Engineer: The surface this minibinder covers is a patch of strands and adjoining loops on a DUF3124 domain-containing protein.

Target: MKRSRLYHMALVLVVFSLAASSCDETTKGKRPKISDFDNRAAEIKPSDSLQYGSTYLSVYSQIYSFSENAIHDLTATVSFHNTSSSENIIITKADYFNTDGDIIKSYVNTPVYIRPLETLQIVIAEEDEDGGTGGNFIFDWAKAPEKPEPLFEAVMISTVGQQGLSFTTVGRRIQ

Starting binder: DEIPFGATVLEFEDGERVLVDFDDPDFAALFREDDRLKQPSPVRLYLPDRSEPAEATLFWFDQ

How do they meet?

Analyst: Binder strand 4 pairs with the target's backbone at Gly164 and Ser166, while strand 1 and nearby loops hydrogen-bond along target Tyr64 to Glu68. Every structure and every gain or loss described here is a computational estimate, with nothing measured.

Engineer: Take the binder variant p.Asp21Met/p.Ala56Ser. Loop residue Asp21 rests on target Phe66, and Ala56, in strand 4, on target Phe167.

Analyst: Predicted affinity is far lower, and no reliable pose emerges. A hydroxyl may suit the phenyl ring poorly, but either substitution could be responsible. The starting design remains the parent, the design each variant is built from and compared with.

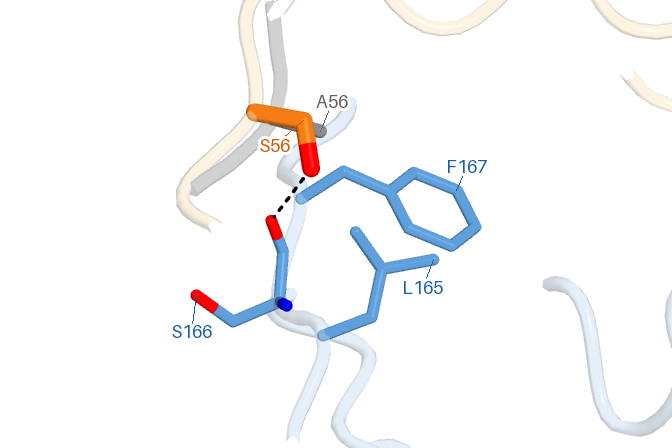
p.Ala56Ser by target Leu165, Ser166 and Phe167, with the old side chain gray, the new one orange and target residues blue. Only one of the repeated predictions is pictured each time, with dashes for its possible hydrogen bonds; a bond that most other predictions lack is treated as absent in the text.

Engineer: What about p.Phe5Pro/p.Phe27Gln? Loop residue Phe5 packs against target Glu68 and shares a backbone hydrogen bond with it. Phe27, in the helix, grazes target Gln163.

Analyst: The pair is predicted to destabilize the complex greatly. The pose shifts, and Pro5 has no lasting contact. Gln27 hydrogen-bonds to target Gln163, but binder Phe22 and Phe61 each lose a hydrogen bond, which may outweigh the gain.

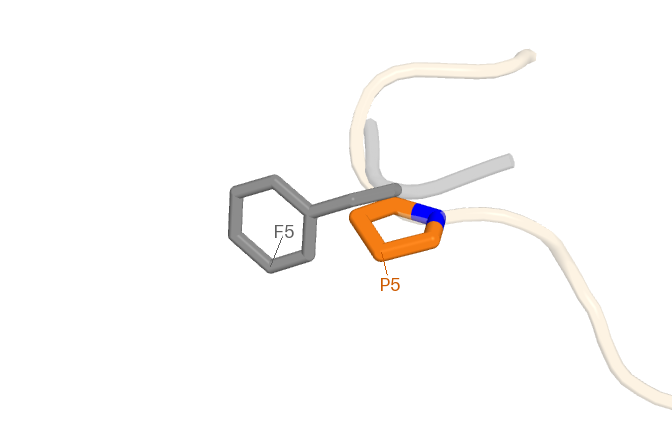
p.Phe5Pro, with the old binder overlaid on the new pose and no target residue near enough to draw.

Engineer: In p.Thr8Ser/p.Phe22Tyr, Thr8 of strand 1 hydrogen-bonds to the backbone of target Tyr64 and Ser65. Loop residue Phe22 sits against target His72, Val160, Gln163 and Leu165. What happens?

Analyst: Predicted affinity drops sharply, with no dependable pose. Serine lacks threonine's strand-favoring branch, and tyrosine may push a hydroxyl into a partly nonpolar pocket.

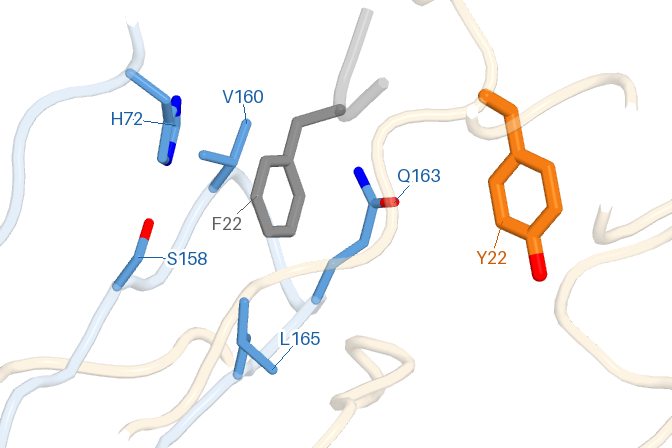
p.Phe22Tyr, overlaid on the parent's pose, by target His72, Val160, Gln163 and Leu165.

Engineer: And p.Val20Ser/p.Phe22Leu? Besides that pocket residue, it changes loop residue Val20, which touches target Ser65 and bonds to the backbone of target Phe66.

Analyst: This is predicted to destabilize the complex severely, and the binder's placement is uncertain. Both substitutions remove nonpolar surface, a plausible cost.

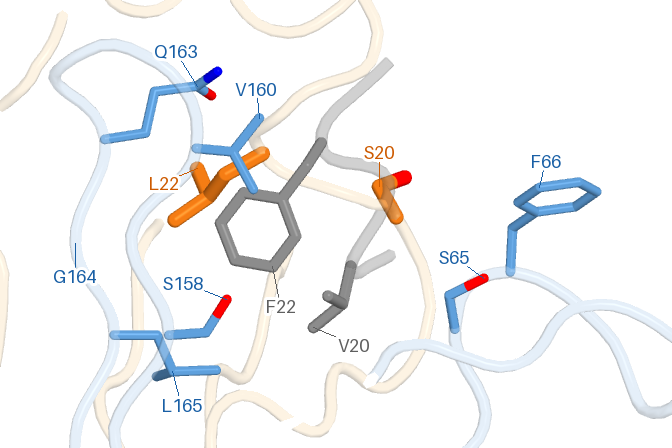
p.Val20Ser/p.Phe22Leu, overlaid on the parent's pose, by target Ser65, Phe66, Val160 and Leu165.

Engineer: How does p.Leu19Val/p.Leu45Ala fare? Leu19 in strand 2 lies on target Phe66, and Leu45 in strand 3 on target Phe167.

Analyst: Predicted affinity is much lower, without a trustworthy pose. The shorter side chains may fail to reach those rings.

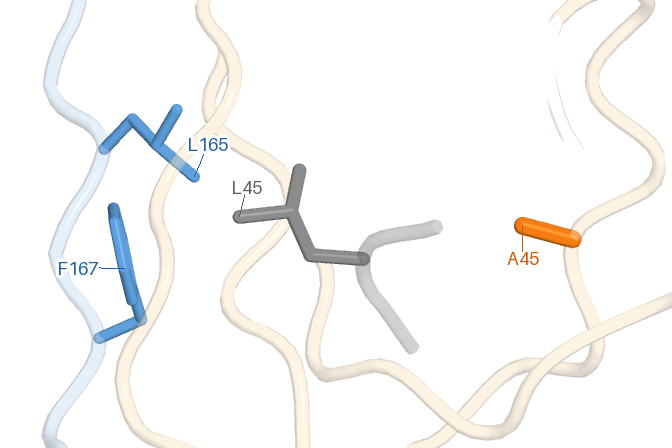
p.Leu45Ala, overlaid on the parent's pose, by target Leu165 and Phe167.

Engineer: Consider p.Phe31Thr/p.Phe61Asn. Helix residue Phe31 leans on target Gln163. Loop residue Phe61 contacts target Thr159 and Gln162, hydrogen-bonding to the latter through its backbone.

Analyst: Predicted affinity is lower. Thr31 hydrogen-bonds to target Gln163, and Asn61 to the backbone of target Thr159 and Gly161, while binder Phe5 and Phe22 lose backbone bonds. New polar contacts must displace water, so they may not repay the lost packing.

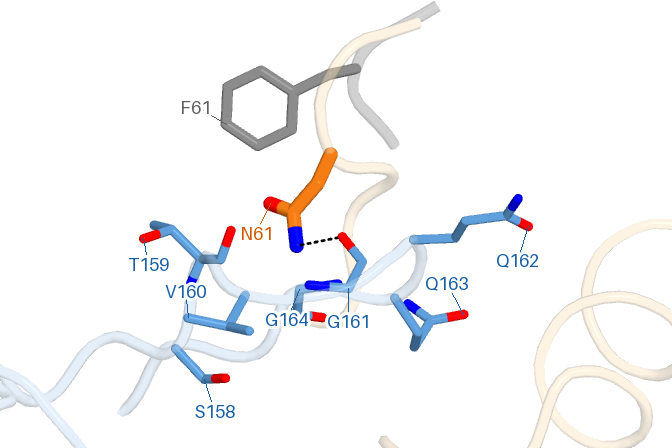
p.Phe61Asn by target Thr159, Gly161 and Gln162.

Engineer: What of p.Gly6Ala/p.Leu45Asn? Loop residue Gly6 skims target Tyr64, Ser67 and Glu68, and Leu45 covers target Phe167.

Analyst: A large destabilization is predicted, and no pose is convincing. Asparagine is a polar partner for a greasy ring, and the loop may need glycine's flexibility.

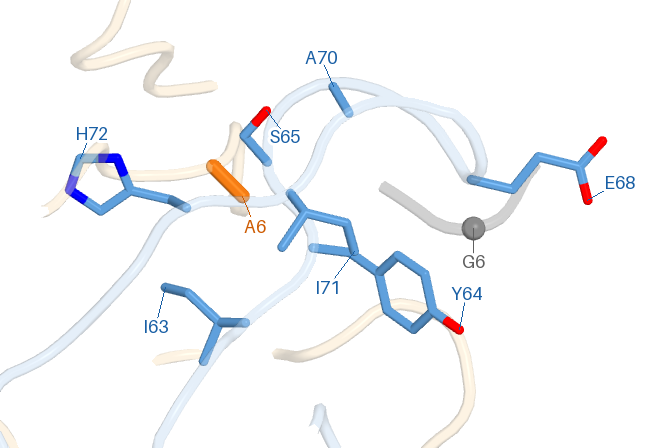
p.Gly6Ala, overlaid on the parent's pose, by target Tyr64, Ser65, Glu68 and His72.

Engineer: Then p.Phe31His/p.Gln63Asn? Phe31 meets target Gln163, while the binder's terminal Gln63 has no regular partner.

Analyst: Predicted affinity falls steeply, leaving the pose unresolved. The more polar histidine is the likelier cause, since it replaces an interface residue.

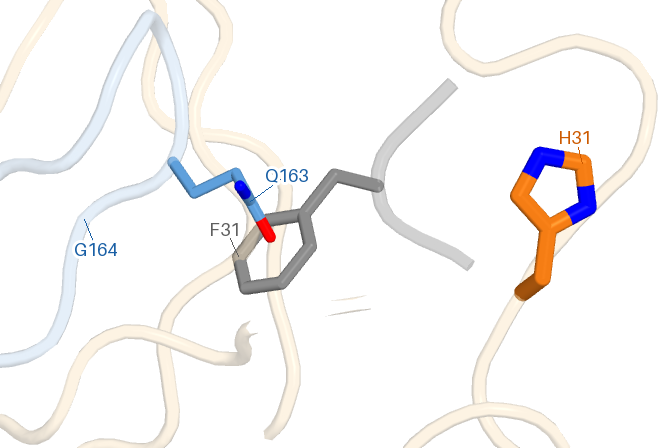
p.Phe31His, overlaid on the parent's pose, by target Gln163 and Gly164.

Engineer: In p.Pro4Leu/p.Thr8Tyr, loop residue Pro4 just brushes target Phe66, and Thr8 bonds to target Tyr64 and Ser65. The result?

Analyst: The variant is predicted to destabilize the complex heavily, with no credible pose. Tyrosine probably cannot put its hydroxyl where threonine does, and leucine may loosen the loop.

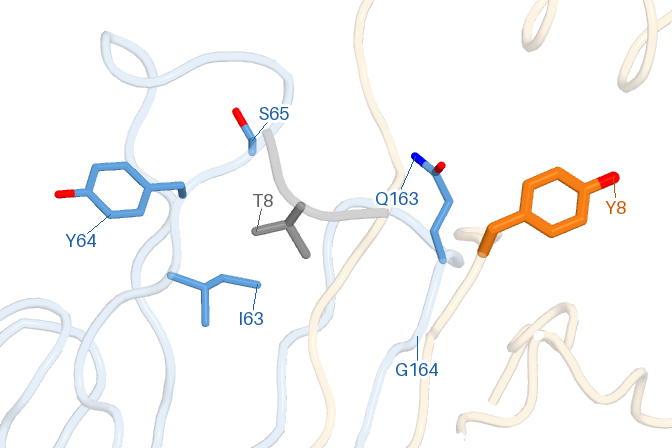
p.Thr8Tyr, overlaid on the parent's pose, by target Ile63, Tyr64 and Ser65.

Engineer: What about p.Phe31Ile/p.Leu47Asp? Phe31 lies against target Gln163, and loop residue Leu47 against target Tyr60 and Ile63.

Analyst: Predicted affinity is far lower, and the binder finds no reliable position. Burying a charge against those hydrophobic side chains is probably costly, though Ile31 may contribute.

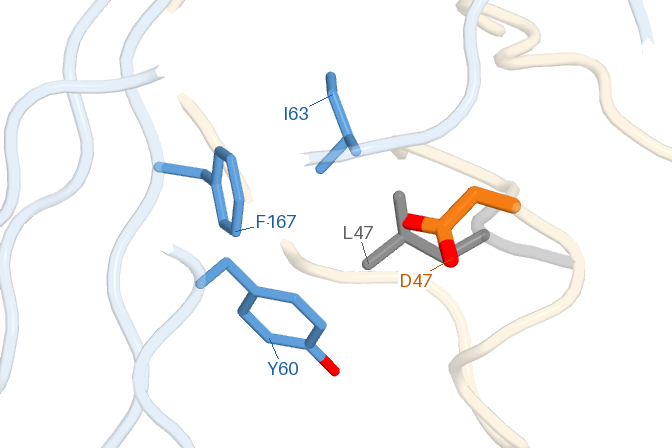
p.Leu47Asp, overlaid on the parent's pose, by target Tyr60, Ile63 and Phe167.

Engineer: And p.Val20Leu/p.Phe61Pro? Val20 adjoins target Ser65 and Phe66, and Phe61 packs on target Thr159 and Gln162.

Analyst: This is predicted to stabilize the complex, and it becomes the parent. Leu20 keeps the backbone bond and also reaches target Ile63 and Leu165. Pro61 gives up the hydrogen bonds to target Gln162 but keeps the packing and adds target Gly164. Fuller hydrophobic contact or a stiffer loop could explain the gain.

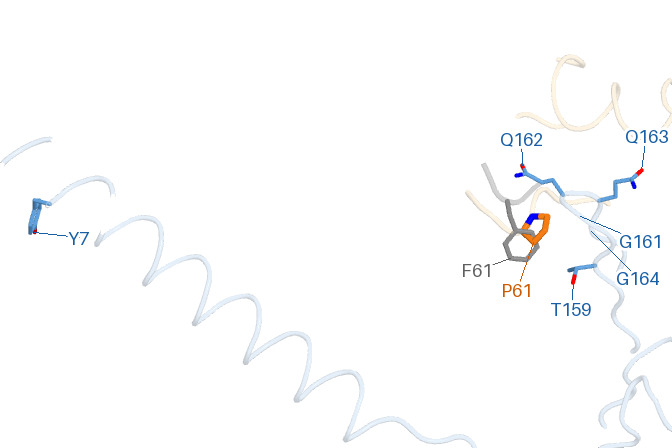
p.Phe61Pro by target Thr159, Gln162, Gln163 and Gly164.

Engineer: On that parent, what does p.Phe5His/p.Phe59Ala do? Phe5 contacts target Glu68. Phe59, in strand 4, spans target Ile157, Thr159, Gly164 and Leu165.

Analyst: Predicted affinity is greatly reduced. His5 hydrogen-bonds to target Glu68, while Ala59 retains only its backbone bond to target Gly164. Uncovering that largely nonpolar patch is the likely cost.

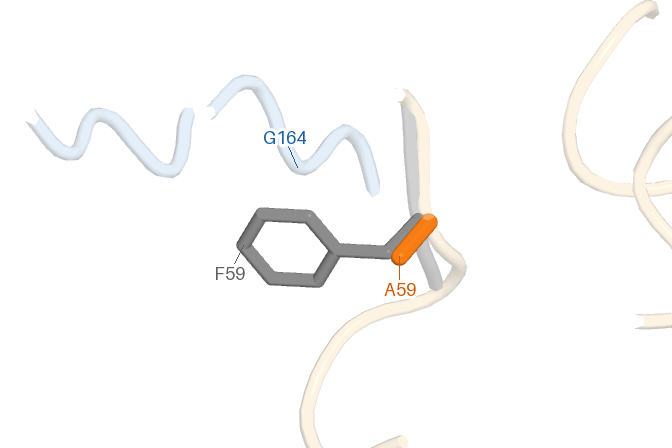
p.Phe59Ala by target Gly164, with the old binder overlaid on the new pose.

Engineer: Consider p.Pro4Glu/p.Leu10Phe. Pro4 only grazes target Phe66, as Leu10 in strand 1 does target Leu165.

Analyst: It is predicted to destabilize the complex substantially. Glu4 stays peripheral. Phe10 now packs on target Leu165, but binder Phe22 loses that residue and target Val160, suggesting that the new ring crowds it out.

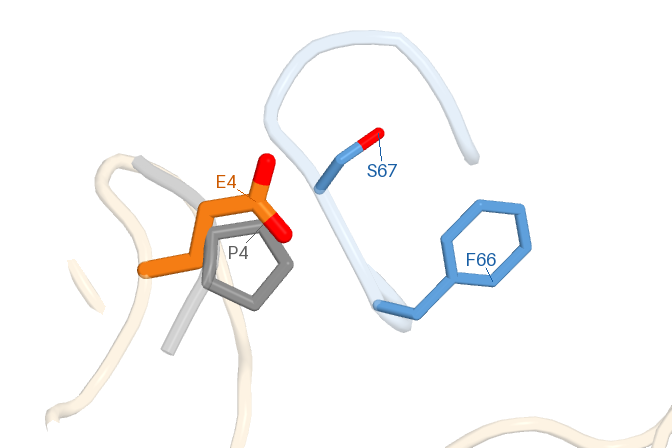
p.Pro4Glu by target Phe66 and Ser67, with the old binder overlaid on the new pose.

Engineer: How about p.Leu20Ala/p.Asp62Leu? Leu20 touches target Ile63, Ser65 and Leu165, and loop residue Asp62 hardly reaches target Gln162.

Analyst: Predicted affinity ends up much lower. Ala20 makes only backbone bonds, and Leu62 finds no stable partner. Binder Phe22 leaves target Val160 and Gln163 for Ile63 and Ser65, apparently sliding into the vacated space.

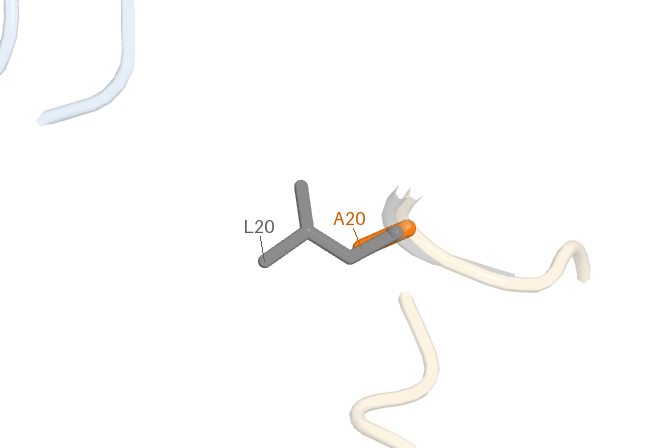
p.Leu20Ala, with the old binder overlaid on the new pose and no target residue within drawing range.

Engineer: What of p.Phe5Pro/p.Ala54Leu? Phe5 packs and bonds with target Glu68, while Ala54 in strand 4 scarcely touches target Phe167.

Analyst: Predicted affinity is higher, making this the new parent. Pro5 keeps the backbone bond, and Leu54 packs on target Phe167. That added hydrophobic cover is the likelier benefit, because Pro5 also appears in the much poorer variant with Gln27, though neither is tested alone.

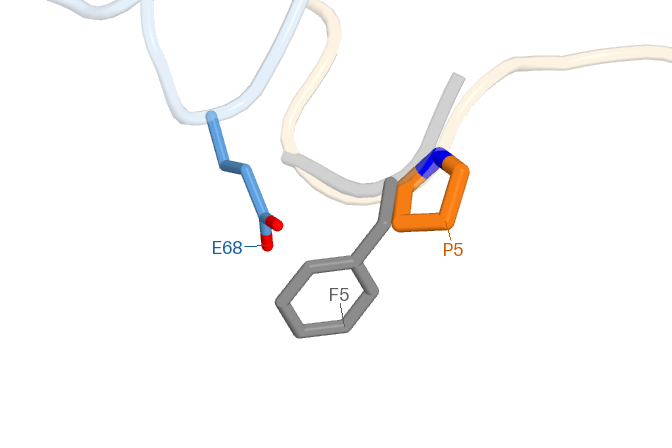
p.Phe5Pro by target Glu68, with the old binder overlaid on the new pose.

Engineer: Take p.Leu47Tyr/p.Leu58Ser. Leu47 rests on target Tyr60 and Ile63, and Leu58 in strand 4 on target Leu165.

Analyst: Strong destabilization is predicted. Tyr47 adds contacts with target Tyr64 and Thr133, but Ser58 barely reaches the target, and binder Leu20 and Phe22 lose contacts. Gains at the rim seem not to offset losses in the center.

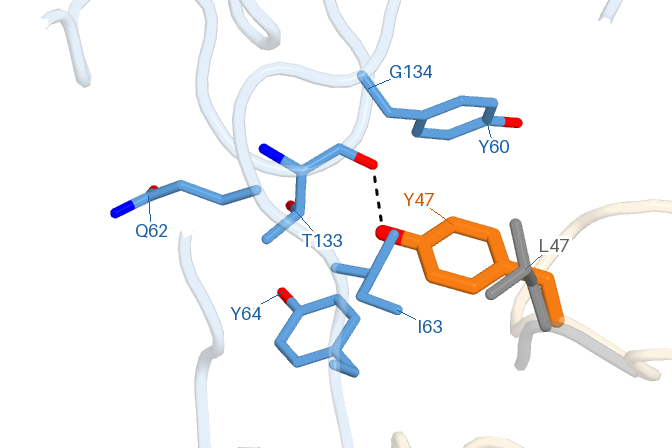
p.Leu47Tyr by target Tyr60, Ile63, Tyr64 and Thr133.

Engineer: And p.Asp24Glu/p.Leu47Phe? Loop residue Asp24 has no persistent contact, and Leu47 meets target Tyr60 and Ile63.

Analyst: Predicted affinity is again far lower. Glu24 stays unengaged. Phe47 adds target Phe167, yet binder Leu20 loses target Ile63 and Leu165. As with tyrosine, the ring may be too bulky for its neighbors to stay seated.

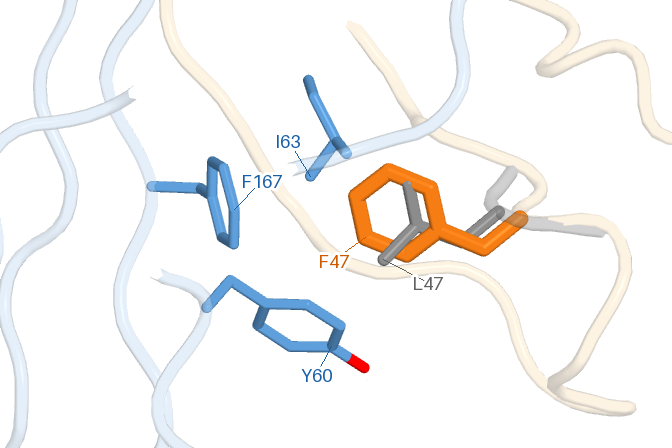
p.Leu47Phe by target Tyr60, Ile63 and Phe167.

Engineer: What does p.Val9Ile/p.Leu45Tyr do? Val9 in strand 1 has no consistent contact, and Leu45 lies on target Phe167.

Analyst: The pair is predicted to destabilize the complex markedly. Ile9 gains no partner. Tyr45 extends to target Ile63, while binder Leu20 loses that residue and target Leu165, so crowding is again plausible.

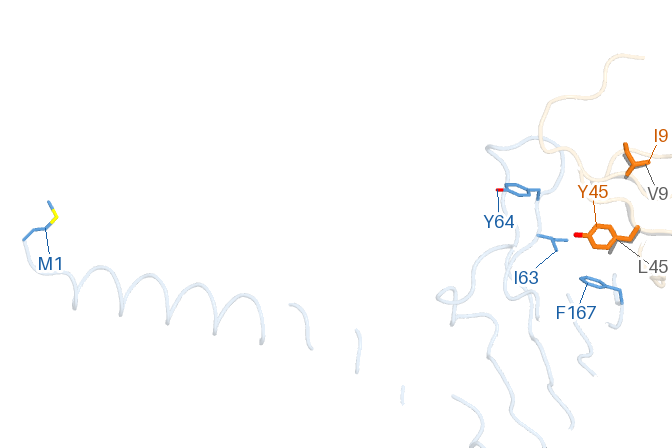
p.Val9Ile/p.Leu45Tyr, with target Ile63, Tyr64 and Phe167.

Engineer: Which design is best overall?

Analyst: The one carrying p.Phe5Pro/p.Val20Leu/p.Ala54Leu/p.Phe61Pro. Its predicted affinity is far higher than the starting design's, and its interface is modelled with confidence.

Final binder: DEIPPGATVLEFEDGERVLLDFDDPDFAALFREDDRLKQPSPVRLYLPDRSEPLEATLFWPDQ

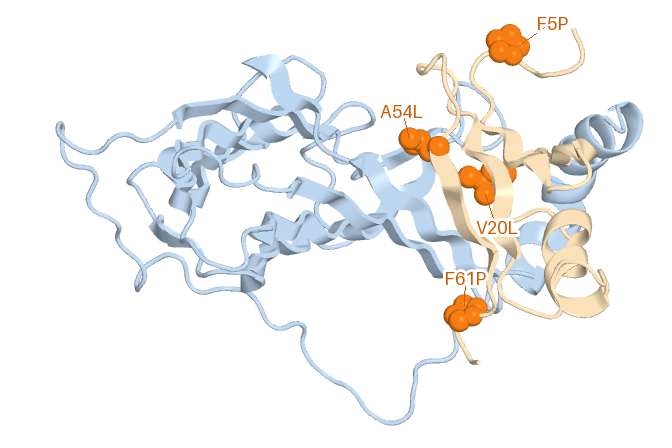
The whole final complex, with the target pale blue, the binder pale orange and side chains that differ from the start as orange spheres.

Engineer: So what does this target want from a binder?

Analyst: The predictions favor backbone pairing along both edges, from binder Thr8 and Leu20 to target Ser65 and Phe66, and from binder Thr57 and Phe59 to target Ser166 and Gly164. Between them, they favor well-fitted hydrophobic side chains. On the binder, that means leucine at 20 and 58 over target Leu165, at 45 and 54 over target Phe167, and at 47 against target Tyr60 and Ile63. Phenylalanine suits binder position 22 by target His72 and Val160, 31 by target Gln163, and 59 by target Ile157. Proline is accommodated in the binder's loops at 5 and 61.

Because substitutions come in pairs, each preference is an inference. Still, the predictions disfavor shrinking these hydrophobic anchors, trading them for polar groups even when hydrogen bonds form, and placing rings at binder positions 10, 45 or 47, where an added contact comes with losses for binder Leu20 or Phe22.